Engineer: The target is fatty acid binding protein 11a, with this sequence: MVDKFVGTWKMTTSDNFDEYMKAIGVGFATRQVGNRTKPNLVVCVDEQGLICMKSQSTFKTTEIKFKLNEPFEETTADDRKTTTVMTIENGKLVQKQTWDGKESTIEREVSDGKLIAKCKMGDVVAVRTYVKEA

The starting binder is a nanobody: QWQLVESGGGLVQAGGSLRLSCTASGFSIRGYIVGWYRQTAGNEREWVAFILNPRLAVYADSVKGRFTISRDNAKNTVYLQMNSLKPEDTAVYYCATYKLNKEDPDSWGQGTPVTVSS

Predicted complex (target, then binder):
Amino acid sequence: MVDKFVGTWKMTTSDNFDEYMKAIGVGFATRQVGNRTKPNLVVCVDEQGLICMKSQSTFKTTEIKFKLNEPFEETTADDRKTTTVMTIENGKLVQKQTWDGKESTIEREVSDGKLIAKCKMGDVVAVRTYVKEA
Amino acid sequence: QWQLVESGGGLVQAGGSLRLSCTASGFSIRGYIVGWYRQTAGNEREWVAFILNPRLAVYADSVKGRFTISRDNAKNTVYLQMNSLKPEDTAVYYCATYKLNKEDPDSWGQGTPVTVSS
Repeated sequence: MVDKFVGTWKMTTSDNFDEYMKAIGVGFATRQVGNRTKPNLVVCVDEQGLICMKSQSTFKTTEIKFKLNEPFEETTADDRKTTTVMTIENGKLVQKQTWDGKESTIEREVSDGKLIAKCKMGDVVAVRTYVKEA
Repeated sequence: QWQLVESGGGLVQAGGSLRLSCTASGFSIRGYIVGWYRQTAGNEREWVAFILNPRLAVYADSVKGRFTISRDNAKNTVYLQMNSLKPEDTAVYYCATYKLNKEDPDSWGQGTPVTVSS
């Protein structure tokens, strides 16, 4: 159920994100920019039930629109062209991205007014935490 | 011919200021991350500052608060304003361009030496 993810979320912390960016192939200069950028996350559902997720920063604004369990093509902020599937697994919103024979997963969980995103590539895990905007 | 040309280096006393320029010719810096590195004798080049757009600049901890990077796409030029200079800032300063998501720079300038005397 995606209702708990709906809203505007402001990033407060980011841990191990440099290592995650290295693992997915982001270059040195772009990683320095990424390490110092705290995007807002906006999640909404339209009248047709299509879910929209927007990441907003001074670096880049990206947006994906999707239905759960249906593959779609995503262009990521770091310019990867991925095949992406969004699912709900054990109450978590799971984003699975595949490109060039590689796979990365972003798991988002809402608990106690916070959204916790775990970005996974192989053994590398980055944790980014958001609070809901007033 | 595609090239980056640094200028503005020189000799300055500690506590002083310098403004470095990096002008590209033969290509546009639009869409590139542009930045400054420096190299002291016997050491590897270290990054100093990168800029993607006027609102998004990042700095190495050693220069944060003292140096400001800016870009003027119309003049195809990136600047490094260096204030409160210290003897440890003495180095050859290099301009570099990166295509988004590339590990290595697409191009380098030839460098402009900066000497900060005590």

Where do they meet?

Analyst: Every structure and outcome here is computed rather than measured, and numbering runs sequentially along each chain, not by an antibody scheme. The site centres on a target helix carrying Phe28, Ala29, Gln32, Val33 and Arg36, with loops around Phe59 and Asp78 nearby. The binder covers the helix with Ile33 of CDR1, framework Trp47, Phe50 and Val58 of CDR2, and Tyr98 of CDR3. Its Leu52, Leu56 and Leu100 gather around target Phe59, while its Asn53, Asn101 and Glu103 hydrogen-bond to the target's backbone.

Engineer: What does the binder swap Val58→Ser do in CDR2?

Analyst: Computed binding goes up. Valine rests against target Gln32, Val33 and Arg36. Serine keeps those contacts and adds a hydrogen bond to the Gln32 backbone, which plausibly outweighs the loss of a salt bridge between binder Glu103 and target Arg31. This becomes the best design so far.

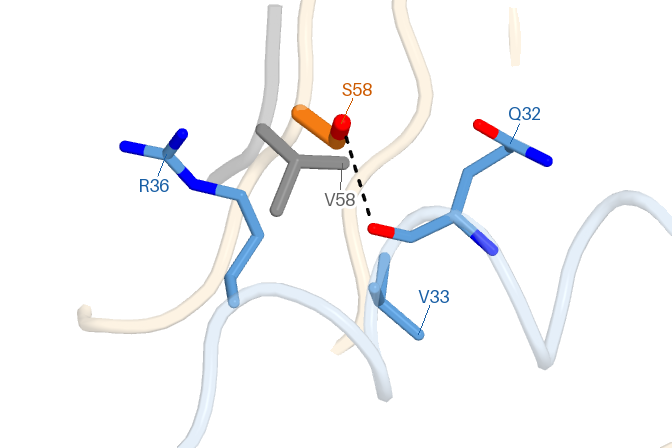
Val58→Ser is shown beside target Gln32, Val33 and Arg36, with the old side chain gray, the new one orange and target residues blue. In every panel, a dashed line is a polar contact in that particular model; only those that persist from model to model count as bonds in the text.

Engineer: What about adding Leu52→Gly/Glu103→Arg?

Analyst: That candidate is predicted to bind far worse, with no reliable placement on the target. Glycine removes the side chain that meets target Phe59. Arginine replaces a residue bonded to the backbone of target Phe28, and may bring positive charge near target Arg31. Either swap could be responsible.

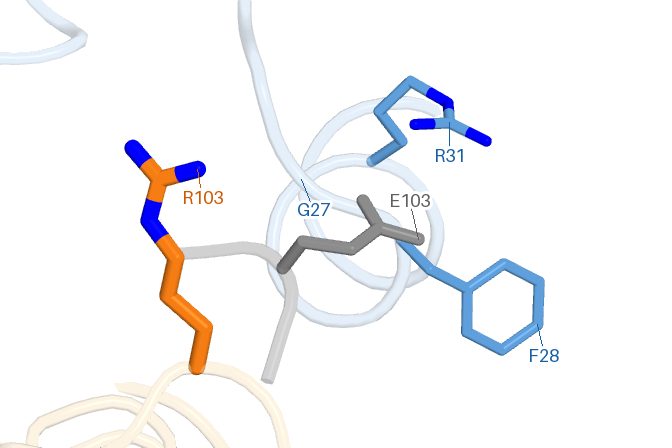
Glu103→Arg is laid onto the earlier design's pose, near target Gly27, Phe28 and Arg31.

Engineer: How does Leu56→Trp fare in CDR2?

Analyst: Predicted affinity decreases sharply. Leucine fits among target Val33, Thr37 and Phe59, whereas the tryptophan candidate finds no dependable binding position. The large ring may be too bulky for that space.

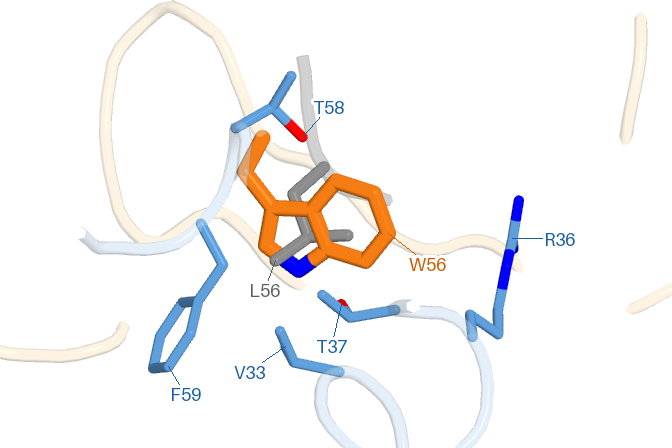
Leu56→Trp appears with target Val33, Arg36, Thr37, Thr58 and Phe59.

Engineer: And Leu56→Asn/Ser58→Leu?

Analyst: It comes out far behind in the prediction, and its placement is uncertain. Position 56 trades a nonpolar side chain for an amide, while position 58 gains bulk and loses the hydroxyl suited to bonding with target Gln32. This pair cannot separate those costs.

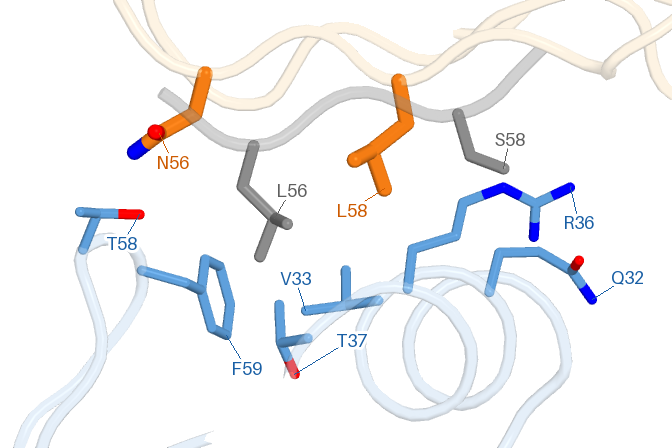
Leu56→Asn/Ser58→Leu is shown with target Gln32, Val33, Arg36, Thr37 and Phe59.

Engineer: Elsewhere in CDR2, what happens with Phe50→Ile/Asn53→Pro?

Analyst: Computed binding goes down steeply, and no convincing complex emerges. Binder Phe50 lies against target Phe28, Ala29 and Gln32, and binder Asn53 bonds to the backbone of target Thr58. Isoleucine probably covers less of the helix, while proline cannot donate a hydrogen bond and may reshape the loop.

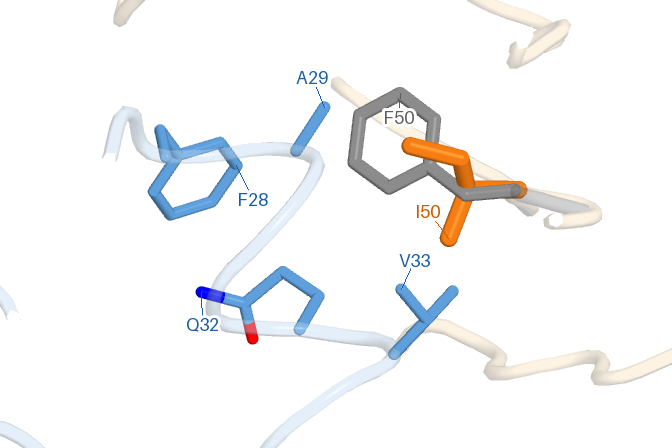
Phe50→Ile is laid onto the earlier design's pose, beside target Phe28, Ala29, Gln32 and Val33.

Engineer: What does Leu56→Gln give?

Analyst: A large decrease in predicted affinity. There is no trustworthy pose to inspect, but a flexible polar amide is plausibly a poor substitute for leucine against target Val33 and Phe59.

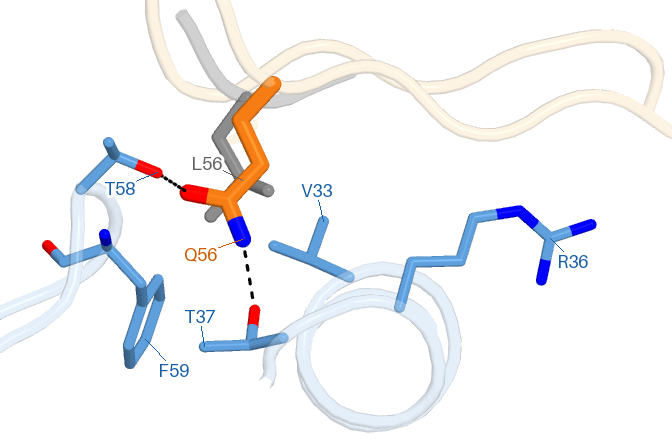
Leu56→Gln is drawn among target Val33, Arg36, Thr37, Thr58 and Phe59.

Engineer: And Leu56→Asp?

Analyst: It is predicted to be very harmful. Aspartate touches target Thr58 and hydrogen-bonds to the Phe59 backbone, but gives up leucine's packing with Val33, Thr37 and Phe59. The new bond seems a poor return for that loss and for putting a charge beside a nonpolar patch.

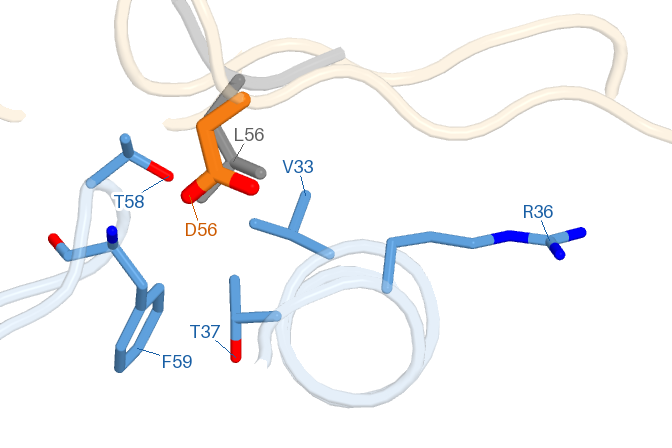
Leu56→Asp is shown with target Val33, Arg36, Thr37, Thr58 and Phe59.

Engineer: In CDR3, how does Asn101→Arg/Pro105→Ala compare?

Analyst: It comes out ahead in the prediction. Asparagine only grazes target Gly25, Asp78 and Asp79. The longer arginine forms a salt bridge with target Asp78, bonds to the Ile24 backbone and lies against Gly25 and Arg80, despite the latter's like charge. Binder Leu56 also gains contact with target Thr58. Position 105 makes no consistent contact either way, but removing proline could alter the loop, so the credit stays with the pair. Both swaps join Ser58 in the best design so far.

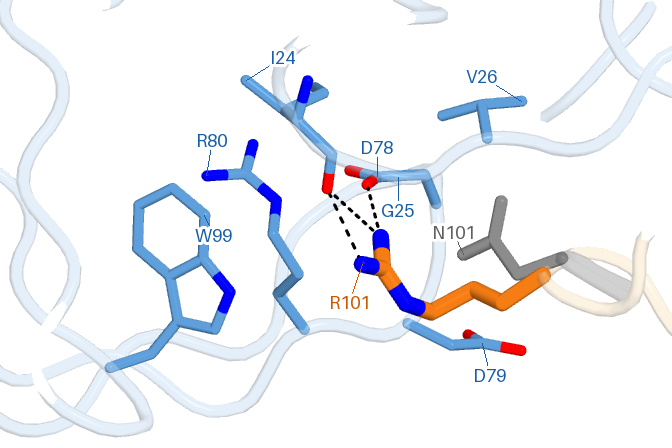
Asn101→Arg appears with target Ile24, Gly25, Asp78, Asp79 and Arg80.

Engineer: What if that design takes Ser58→Val?

Analyst: Computed binding goes down. Valine still meets target Gln32, Val33 and Arg36, but the hydrogen bond to the Gln32 backbone disappears. Binder Trp47 also loses touch with Gln32, although binder Glu103 gains packing with target Phe28. The hydroxyl appears useful here, and serine stays.

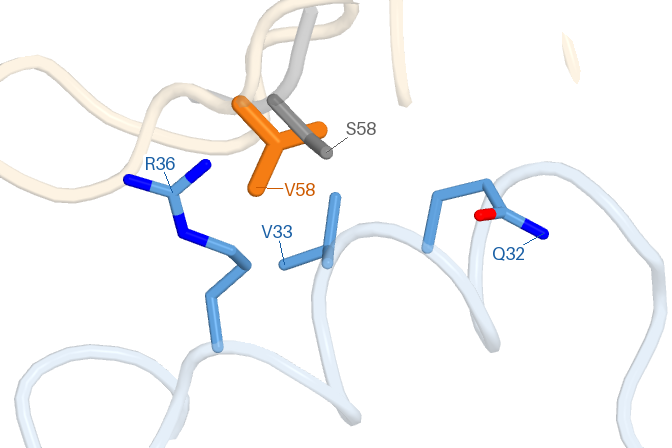
Ser58→Val is drawn beside target Gln32, Val33 and Arg36.

Engineer: What is the result of Arg101→Glu/Glu103→Val?

Analyst: The candidate is predicted to bind much worse and has no settled pose. Glutamate at 101 would face target Asp78 with a repelling charge, and valine at 103 has no polar side chain to bond with the backbone of target Phe28. Both may contribute.

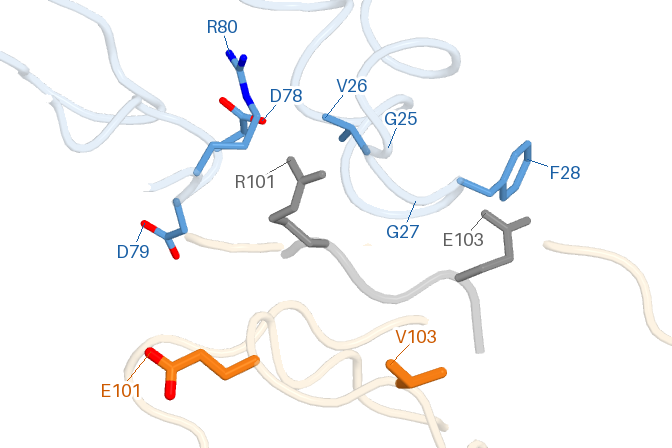
Arg101→Glu/Glu103→Val is laid onto the earlier design's pose, near target Gly25, Phe28, Asp78 and Arg80.

Engineer: Back in CDR2, what about Leu52→Lys/Leu56→His?

Analyst: Predicted affinity decreases greatly, leaving the binder without a credible placement. Both leucines touch target Phe59, so a charged lysine and a polar histidine probably disrupt the hydrophobic surroundings of that ring.

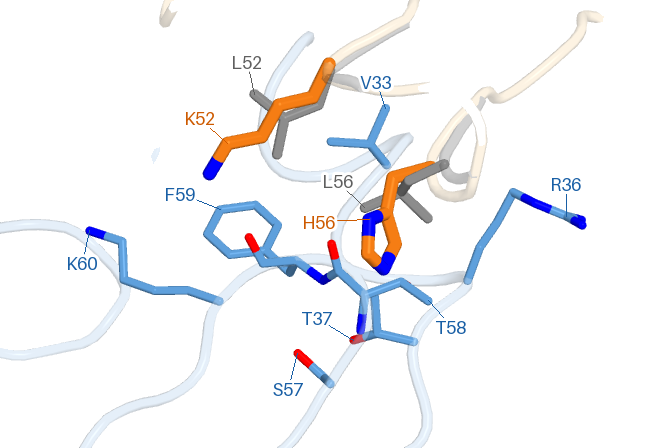
Leu52→Lys/Leu56→His is laid onto the earlier design's pose, with target Val33, Thr37, Thr58, Phe59 and Lys60.

Engineer: And Leu56→Asn by itself?

Analyst: It comes out behind in the prediction. Asparagine, close to leucine in size, keeps contact with target Val33, Thr58 and Phe59 and hydrogen-bonds to Thr37 and Thr58. However, binder Ala57 and Ser58 lose their contacts with target Arg36, and binder Lys64 ends up near that like charge. The added bonds apparently do not compensate.

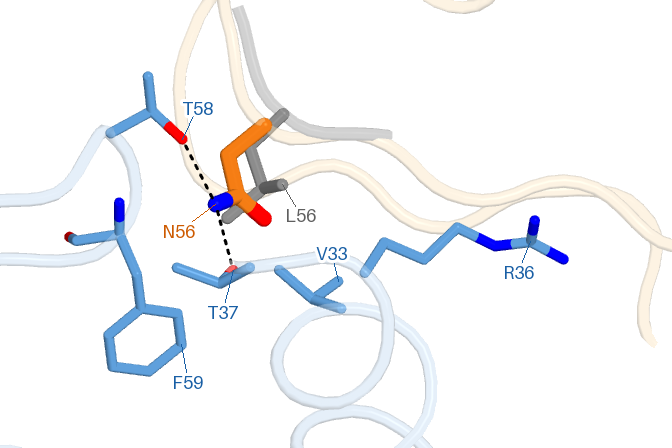
Leu56→Asn is shown among target Val33, Arg36, Thr37, Thr58 and Phe59.

Engineer: How does Phe50→Leu/Leu52→Ile do?

Analyst: Computed binding drops a long way, and the complex is no longer well defined. Both side chains stay hydrophobic, but position 50 loses its ring against the target helix and position 52 changes its branching beside target Phe59. That suggests shape matters at one or both.

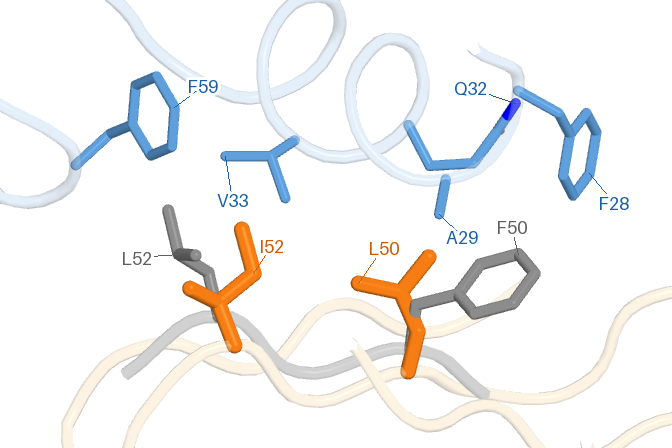
Phe50→Leu/Leu52→Ile appears with target Phe28, Ala29, Gln32, Val33 and Phe59.

Engineer: What about Leu52→Ile/Lys102→Tyr?

Analyst: The pair is predicted to be strongly harmful. Isoleucine keeps target Phe59 and adds Val33, while CDR3 position 102 only brushes the target near Gly27 with either residue. Elsewhere, binder Leu56 loses target Thr37, and binder Ala57 and Ser58 lose target Arg36, though CDR3 gains contacts with target Gly27 and Phe28. CDR2 may sit less well, but these mixed changes do not fully explain so large a drop.

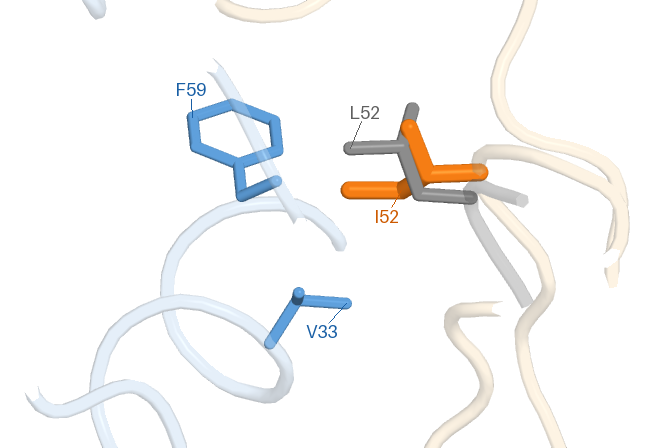
Leu52→Ile is drawn beside target Val33 and Phe59.

Engineer: What does Arg101→Leu do?

Analyst: Predicted affinity decreases. Leucine rests against target Asp78 and Asp79, without arginine's salt bridge or its bond to the backbone of target Ile24. A nonpolar side chain probably suits this acidic loop less well.

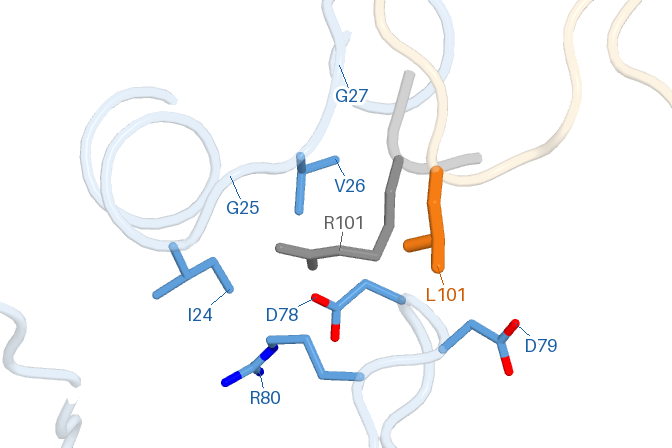
Arg101→Leu is shown with target Ile24, Gly25, Asp78, Asp79 and Arg80.

Engineer: And Ala57→Ser, in CDR2?

Analyst: It is predicted to be harmless, with essentially no change. Either residue hydrogen-bonds to target Arg36 through its own backbone, which may be why the added hydroxyl matters so little. The best design so far keeps alanine.

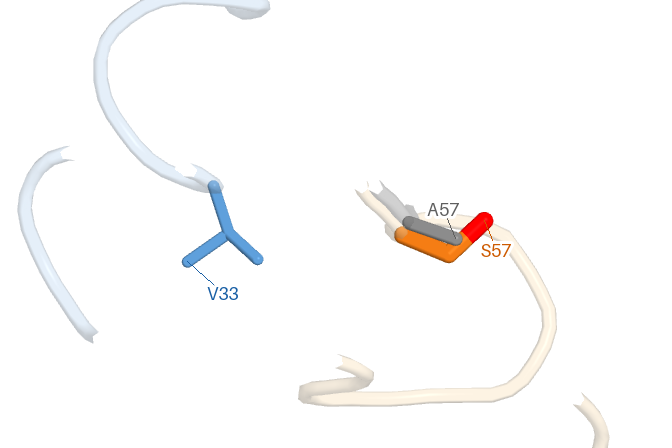
Ala57→Ser appears near target Val33.

Engineer: How does Ser58→Val/Arg101→Gly compare?

Analyst: It is predicted to bind better. Valine gives up the bond to target Gln32, and arginine's contacts go too. Instead, the backbone of Gly101 hydrogen-bonds to target Thr30 and to the backbone of target Gly27. Binder Glu103 and Ile33 gain packing with target Gly27 and Val33 respectively, while binder Leu56 loses target Thr58 and binder Leu100 loses a bond to target Thr30.

Ser58→Val alone falls behind on the same design, so the gain traces to glycine. Having no side chain may let the loop settle against the start of the helix. Both swaps are carried forward.

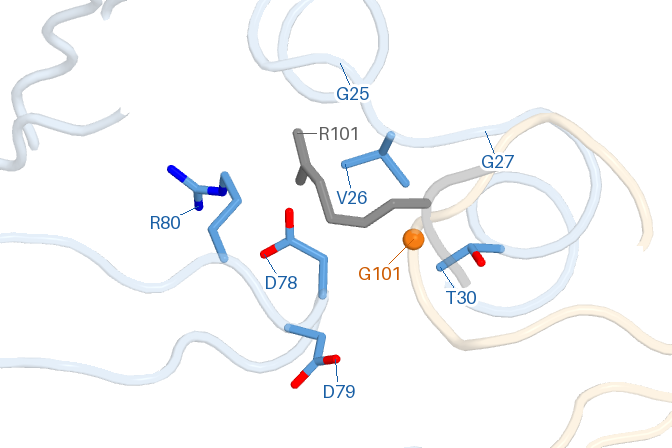
Arg101→Gly is drawn with target Gly25, Gly27, Thr30, Asp78 and Arg80.

Engineer: What happens with Ile33→Val/Leu52→Ile?

Analyst: That candidate comes out far behind in the prediction. Binder Ile33 reaches target Ala29, Thr30 and Val33, but the shorter valine reaches only Ala29. Binder Leu52 now touches target Val33 and Phe59, and isoleucine keeps only Phe59. Thinner packing over the helix is a likely cause, though neither swap is isolated.

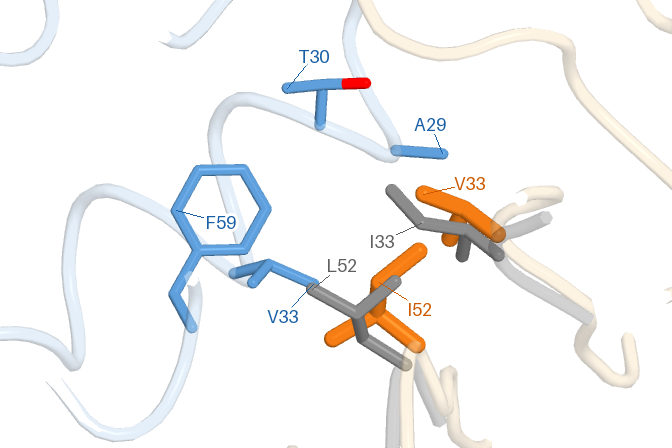
Ile33→Val/Leu52→Ile is shown with target Ala29, Thr30, Val33 and Phe59.

Engineer: Which design is best overall?

Analyst: The candidate from Ser58→Val/Arg101→Gly, which is predicted to bind far better than the start, with a confidently modelled interface. Since position 58 is valine again, its net swaps are Asn101→Gly/Pro105→Ala.

Its sequence is: QWQLVESGGGLVQAGGSLRLSCTASGFSIRGYIVGWYRQTAGNEREWVAFILNPRLAVYADSVKGRFTISRDNAKNTVYLQMNSLKPEDTAVYYCATYKLGKEDADSWGQGTPVTVSS

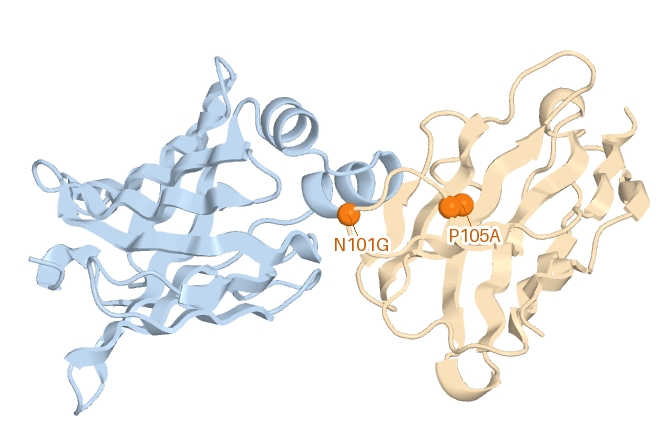
The whole final complex shows the target in pale blue and the binder in pale orange, with orange spheres marking the side chains that differ from the start.

Engineer: So what does this target want from a binder?

Analyst: The predictions favor a closely fitted hydrophobic surface over the target's helix and Phe59. Binder Ile33, Trp47, Phe50 and Tyr98 cover the helix, and leucines at 52, 56 and 100 meet Phe59. The evidence is clearest at 56, where bulky, polar and acidic replacements all lower computed binding. Positions 33, 50 and 52 change only in pairs, and the case for 47, 98 and 100 rests on contacts alone.

Around that core, the predictions favor hydrogen bonds to the target's backbone, from binder Asn53, Glu103 and Gly101. Arginine at 101 offers another route, through target Asp78. Position 57 accepts alanine or serine, and the separate effect of Ala105 is unknown. Serine beats valine at 58 in the direct comparisons, but is untested alongside Gly101. The changes to avoid, by these predictions, are those that shrink, reshape or add charge to the hydrophobic core, or that put leucine, and probably an acidic side chain, against the target's Asp78 loop.